# Side-chain preferences of a minibinder against a Butyrivibrio HEPN domain-containing protein

A phenylalanine on a loop of the target stands out in this binding site, ringed by side chains from two helices of the starting design. The target is a HEPN domain-containing protein from Butyrivibrio, possibly a single domain of it, and the binder is a 69-residue minibinder.

Target sequence: MKKNGFCTFYKNLYFGKTVKRHSLVKWKLYHGSGQFTIFCLVRAMNENDQLEIIHSAFLKQAYYREHPAYIYGIAGSYEEALDMVVDISNRACEAGMEGQLIEYLDKNA

Starting binder sequence: SVREAQRAIIRHVFGQVPENPNRPPVEFTRAELRDLIAEFMAELGVPPMPDDELVAEARALGVRIYEPN

Predicted starting complex, target first:
Amino acid sequence: MKKNGFCTFYKNLYFGKTVKRHSLVKWKLYHGSGQFTIFCLVRAMNENDQLEIIHSAFLKQAYYREHPAYIYGIAGSYEEALDMVVDISNRACEAGMEGQLIEYLDKNA
Amino acid sequence: SVREAQRAIIRHVFGQVPENPNRPPVEFTRAELRDLIAEFMAELGVPPMPDDELVAEARALGVRIYEPN
Repeated sequence: MKKNGFCTFYKNLYFGKTVKRHSLVKWKLYHGSGQFTIFCLVRAMNENDQLEIIHSAFLKQAYYREHPAYIYGIAGSYEEALDMVVDISNRACEAGMEGQLIEYLDKNA
Repeated sequence: SVREAQRAIIRHVFGQVPENPNRPPVEFTRAELRDLIAEFMAELGVPPMPDDELVAEARALGVRIYEPN
């Protein structure tokens, strides 16, 4: 049986412009290692919510070992994460999918 | 001040915990909370906060602190 990491990643993962060393950042997130500046855009826990922004340290929780977070974006600050959500929202709107951020992202995987 | 720096680090990490009852709670043991925050404080050159004060600050921001069985 494979060991569970704390997260998995969207195929077309978004990175904020301030985020460096992408592979190292992903490795730390998978292992639940907190990174002070790193915030994650994750799939909401229920069917009716959209994207949620959490600090990378939240992944350490045992819940995420059993229910790995699905990460759409990695940002170097909360403000950068907010900008990323806005960018995704604008793209979804241009595609006729206003308010359907998760559906938009999954369709364009 | 040292206390202001300690609080800023804690708010940076936990300040965006939503108060939505439909979300799983953000929760840690005391040991997990101490180890996590102490690592960040050490990286930033800030002395660690005593455990009881750290727990109080985290709880004020919506973090649940529990003891493992």

All structures and changes in binding described here are computational predictions, not laboratory measurements.

That phenylalanine, target Phe36, meets Ile9, His12 and Val13 of the binder's first helix, and Phe40 and Leu44 of its second. Between these helices, a binder loop and a short strand reach target Tyr78, Glu52, Tyr63, Phe58 and Gln61. Each round edits the parent sequence, meaning the best design so far, and is judged against it.

## The helices and the adjoining loop

Round 1 makes the edit E19S in the binder's loop, where Glu19 has no lasting contact with the target. Computed binding is essentially unchanged, and the parent sequence stays. Ser19 finds no steady partner either, which probably explains why removing the charge matters so little.

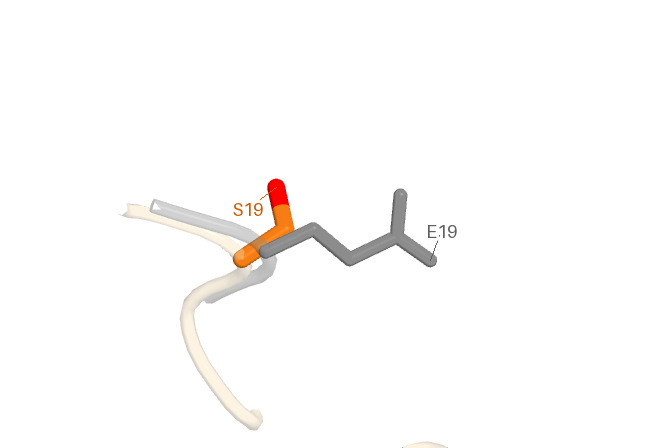
Close-up of E19S, with the old side chain gray and the new one orange; target residues, blue in other close-ups, are too distant to be drawn. Each close-up shows one of several predicted models, with close polar atoms joined by dashes; a bond that most other predictions lack is treated as absent in the text.

Round 2 tests V13G in the first helix, removing a side chain that rests against target Phe36 and His55. The variant is a poorer predicted binder and is set aside. It cannot be placed on the target with confidence, so its contacts are unknown. Glycine plausibly leaves a gap in the nonpolar packing and may also loosen the helix.

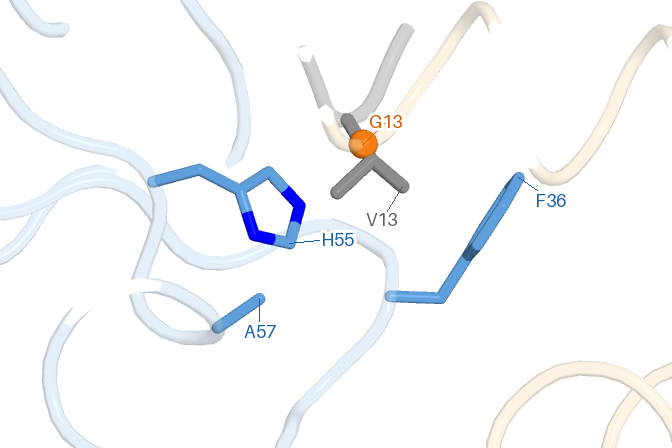
The V13G edit with target Phe36, His55 and Ala57.

In round 3, I9V shortens another first-helix side chain that lies against target Phe36. The design scores level with the parent sequence, which keeps Ile9. Val9 only grazes Phe36, while binder Asn22 gains a contact with target Asn46. A slightly smaller aliphatic residue seems to be tolerated here.

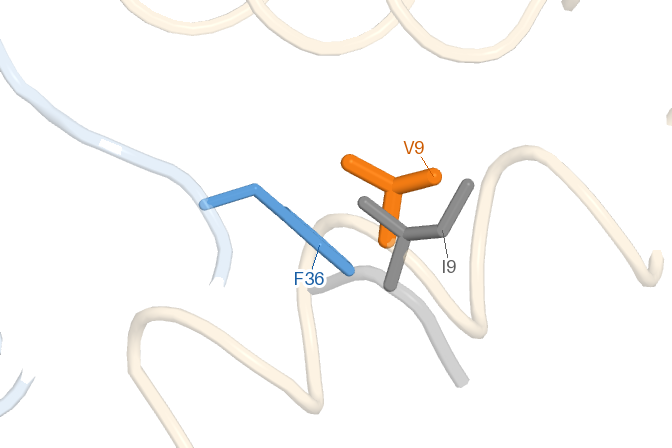
The I9V edit beside target Phe36.

Round 4 moves to the second helix with E43Y, where Glu43 makes only glancing contact with target Phe36. Predicted binding holds steady, and the edit is not kept. Tyr43 has no persistent target contact, and the backbone hydrogen bond from binder Glu27 to target Gln61 disappears. The new ring apparently sits too far out to join the cluster around Phe36.

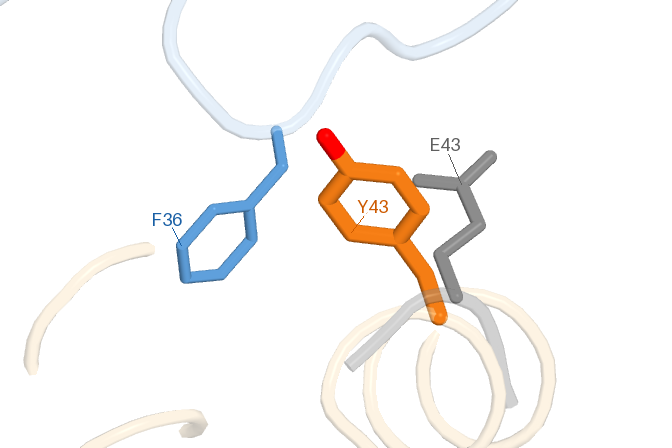
The E43Y edit, shown with target Phe36.

Round 5 introduces F14Q in the first helix, replacing a ring that leans on target Phe58. Computed binding goes down, so Phe14 stays. No reliable bound arrangement emerges for the variant. A flexible, polar glutamine is probably a weak substitute for the broad nonpolar contact between aromatic rings.

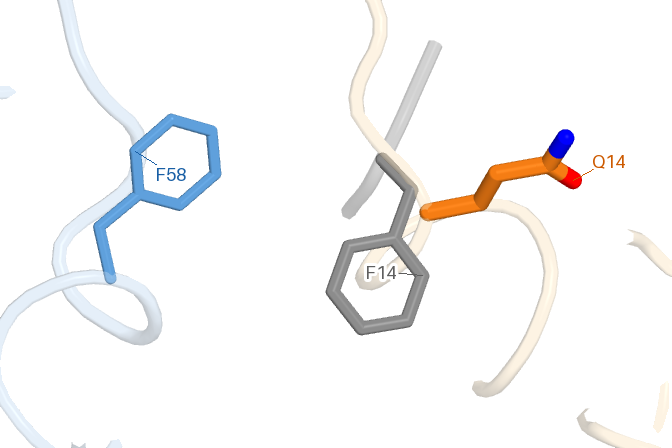
The F14Q edit beside target Phe58.

Round 6 applies V13Y to the valine that touches target Phe36 and His55. The variant scores far below the parent sequence and is discarded. Its position on the target is uncertain, but tyrosine may be too bulky for the space. Taken with the glycine result, this suggests that position 13 needs a side chain of closely matched size.

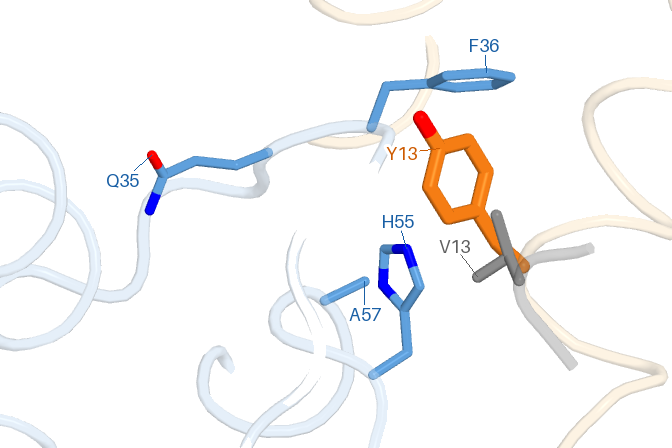
The V13Y edit with target Gln35, Phe36, His55 and Ala57.

## The target's aromatic surfaces

Round 7 combines two edits, H12V/Q16R. In the first helix, His12 touches target Phe36 and Phe39 and hydrogen-bonds to the Phe36 backbone, while Gln16 in the loop lies against target Tyr78. The pair is predicted to boost binding, and both edits enter the parent sequence.

Val12 keeps the packing against Phe36 but gives up the hydrogen bond and the Phe39 contact, and Arg16 still meets Tyr78. Binder Pro18 and Asn22 also gain contacts with target Ile54 and Asn46, respectively. A more nonpolar neighbor for Phe36, a longer side chain along Tyr78 or a resettled loop could each help, and neither edit can be credited alone.

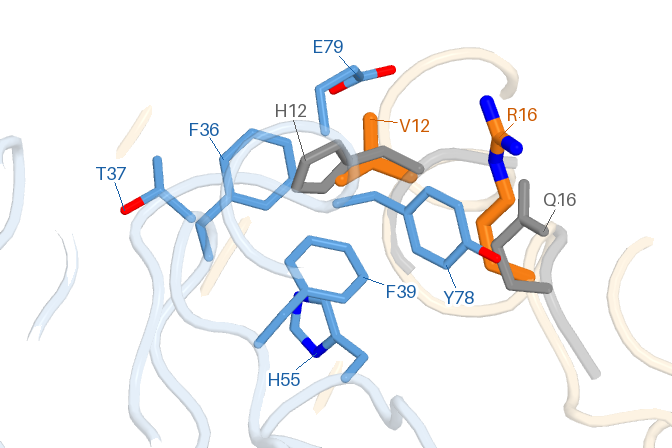
The H12V/Q16R edits with target Phe36, Thr37, Phe39, His55, Tyr78 and Glu79.

Round 8 makes P24L further along the loop, where Pro24 contacts target Met45 and Tyr63. The result is a better predicted binder and becomes the parent sequence. Leu24 lies against Tyr63 and Tyr64, and binder Arg23 now packs against target Glu52. The contacts of binder Pro18 and Asn22 are lost, as is a hydrogen bond from binder Asn20 to target Glu52. Leucine's longer nonpolar side chain probably covers the neighboring tyrosines well enough to outweigh those losses.

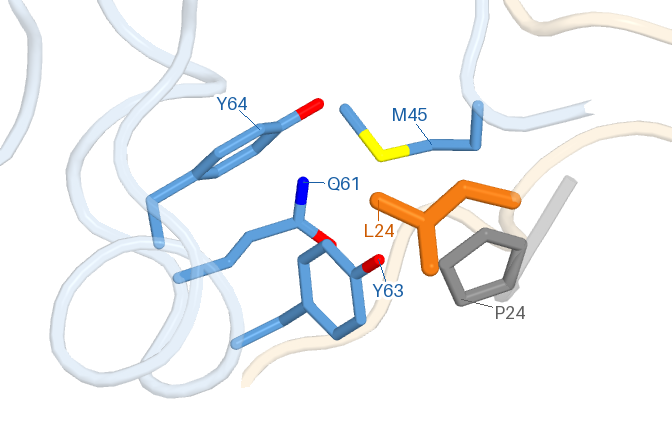
The P24L edit with target Met45, Gln61, Tyr63 and Tyr64.

Round 9 tests I9W at the first-helix isoleucine flanking target Phe36. Computed binding goes down sharply, and Ile9 is retained. The prediction gives no dependable placement for this variant. Since valine is tolerated at the same position, the likely problem is that the large indole ring crowds Phe36 or the surrounding binder side chains.

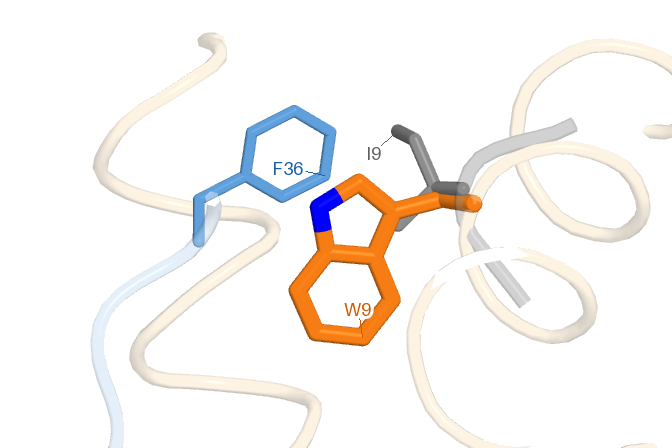
The I9W edit beside target Phe36.

In round 10, V13F again replaces the valine next to target Phe36 and His55. This design is a far poorer predicted binder and is dropped. As with tyrosine, no trustworthy complex is obtained. Phenylalanine lacks tyrosine's hydroxyl, so the shared outcome points to the bulk of the ring more than to a buried polar group.

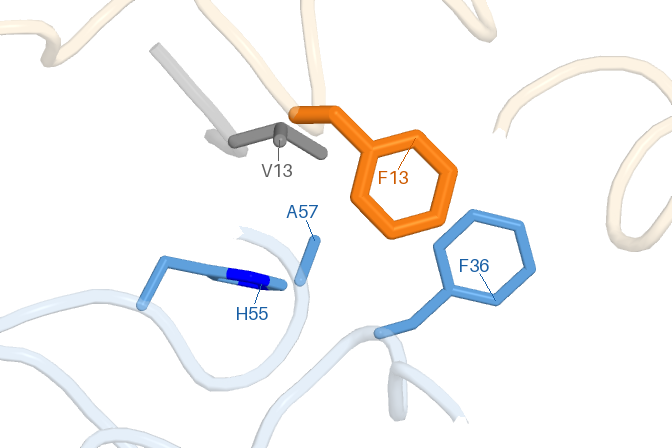
The V13F edit with target Phe36, His55 and Ala57.

## The loop's charged contacts

Round 11 brings R16P to the loop. In the current parent sequence, Arg16 lies along target Tyr78 and forms a salt bridge with target Glu79. The edit is predicted to diminish binding and is not carried forward. Pro16 touches target Phe39 and Tyr78, and binder Asn20 gains a hydrogen bond to target Asp49. The Glu79 bridge is gone, as is the one between binder Arg23 and target Glu52. Proline's constrained backbone may reshape the loop, so the cost need not come from losing the charge at position 16.

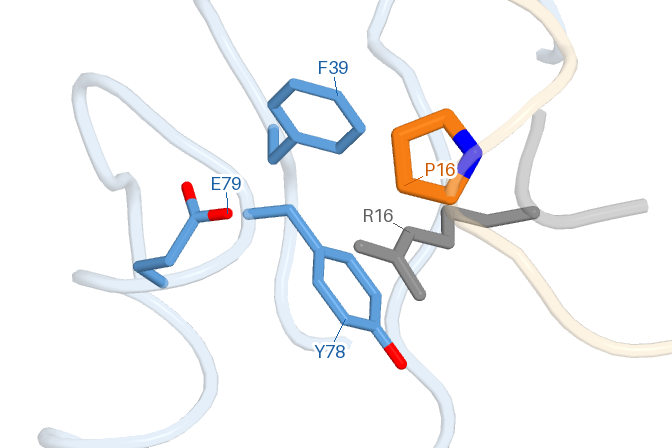
The R16P edit with target Phe39, Tyr78 and Glu79.

Round 12 reverses a loop charge with R23E, where Arg23 both rests against target Glu52 and forms a salt bridge with it. The variant scores below the parent sequence, and the arginine stays. Glu23 places a negative charge near Glu52, and the bridge from binder Arg16 to target Glu79 is also lost. Turning an attraction into a repulsion is the most likely cause.

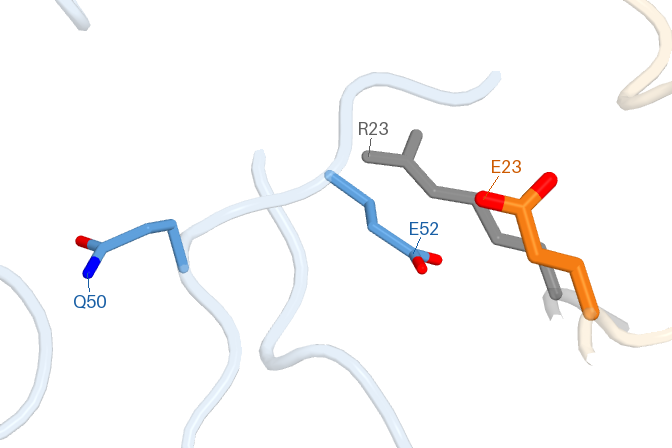
The R23E edit with target Gln50 and Glu52.

## Around target Gln61 and Phe36

Round 13 pairs a helix edit with a loop edit, V13I/P25L. Val13 contacts target Phe36 and His55, whereas Pro25 only brushes target Gln61. Computed binding goes down steeply, and neither edit is kept.

Ile13 touches His55 but no longer Phe36. Leu25 reaches target Ile54 and Tyr64, while binder Leu24 loses Tyr64 and gains a backbone hydrogen bond to Gln61. Binder Phe28 also meets target Phe58, and binder Glu39 forms a salt bridge with target Lys60. Despite these additions, isoleucine may fit poorly beside Phe36, or Leu25 may displace Leu24. The two effects cannot be separated here.

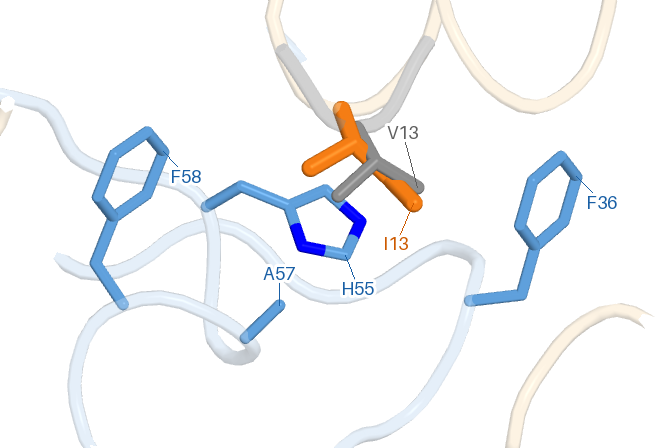
The V13I edit with target Phe36, His55, Ala57 and Phe58.

Round 14 makes E27N in the binder's strand, where Glu27 forms a backbone hydrogen bond to target Gln61. The design is a much poorer predicted binder, leaving the parent sequence as it is. Asn27 makes the same hydrogen bond, so the contacts do not explain the drop.

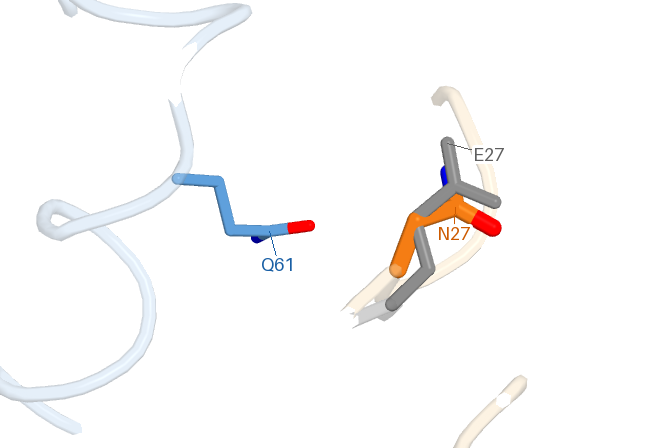
The E27N edit beside target Gln61.

Round 15 tests I9E, again at the isoleucine that rests on target Phe36. The edit is predicted to diminish binding greatly and is rejected. Glu9 still touches Phe36, and binder Phe28 gains a contact with target Lys60. A carboxylate in this nonpolar cluster probably loses favorable contact with water without finding a compensating partner.

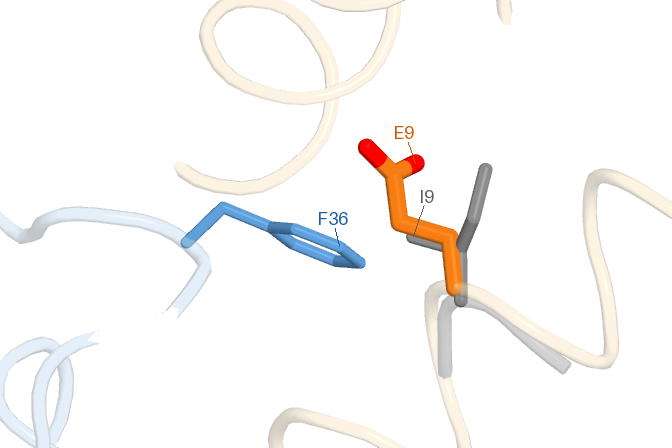
The I9E edit beside target Phe36.

## The Tyr78 edge and the periphery

Round 16 introduces R16H, replacing the loop arginine that contacts target Tyr78 and pairs with target Glu79. Computed binding goes up, and His16 joins the parent sequence. Histidine keeps the Tyr78 contact without the salt bridge, so its compact ring may simply suit the tyrosine better. The Glu79 bridge appears dispensable, which supports the idea that proline's penalty comes from its effect on the loop.

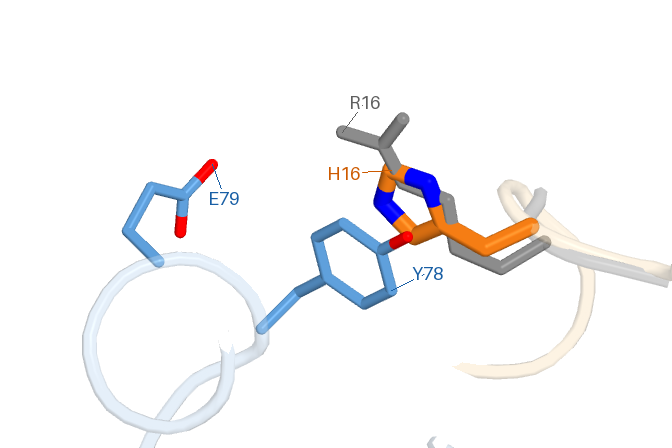
The R16H edit with target Tyr78 and Glu79.

Round 17 combines P18G/E67R, at two loop positions with no stable target contact in the parent sequence. The variant scores below that sequence and is not adopted. Neither new residue engages the target steadily. Elsewhere, binder Val17 meets target Phe58, and binder Asn20 and Arg23 hydrogen-bond to target Asp49 and the Ile53 backbone, respectively. Binder Leu24 loses target Tyr64, and binder Pro25 loses a backbone hydrogen bond to target Gln61. Glycine may let the loop rearrange, although the charge reversal at position 67 could also contribute.

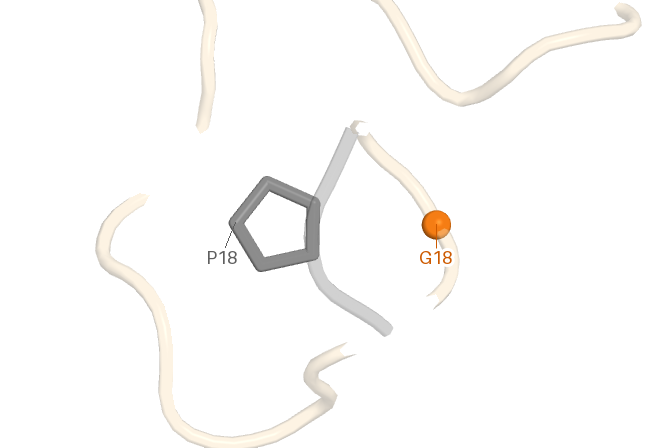
The P18G edit, with no target residue near enough to be drawn.

## The interface as a whole

The best design overall carries H12V/Q16H/P24L. It is a far better predicted binder than the starting design, and its interface is modelled with confidence.

Final binder sequence: SVREAQRAIIRVVFGHVPENPNRLPVEFTRAELRDLIAEFMAELGVPPMPDDELVAEARALGVRIYEPN

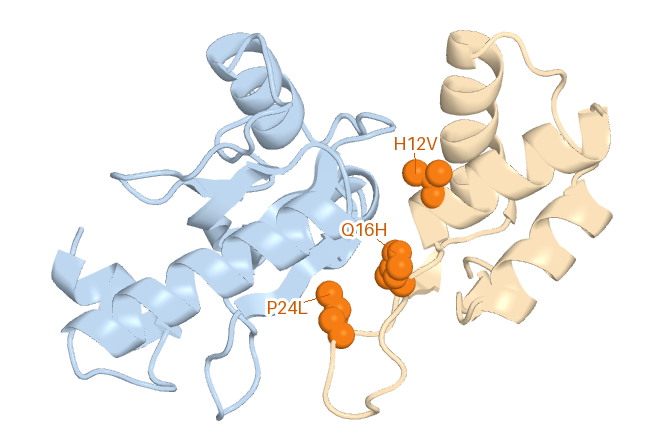
The whole final complex, with the target pale blue, the binder pale orange and the side chains that differ from the start as orange spheres.

The predictions favor a close-fitting nonpolar collar around target Phe36, made of binder Ile9, Val12, Val13, Phe40 and Leu44. Position 9 accepts isoleucine or valine, and position 13 does best with valine among the residues tried. Binder Phe14 supplies an aromatic partner for target Phe58, alongside Val26. Binder Phe28 touches target Gln61, and Leu36 and Phe40 cover target Ala57, although no edit tests these contacts.

In the binder's loop, the predictions favor histidine at position 16 against target Tyr78, a positive arginine at 23 opposite target Glu52, and leucine at 24 across target Tyr63 and Tyr64. In the strand, they prefer glutamate to asparagine at 27, for reasons that remain unclear. They disfavor large rings at 9 or 13, glycine at 13, glutamine at 14, proline at 16 and negative charge at 9 or 23. On this surface, computed binding appears to depend more on matching side-chain size and chemistry than on adding contacts.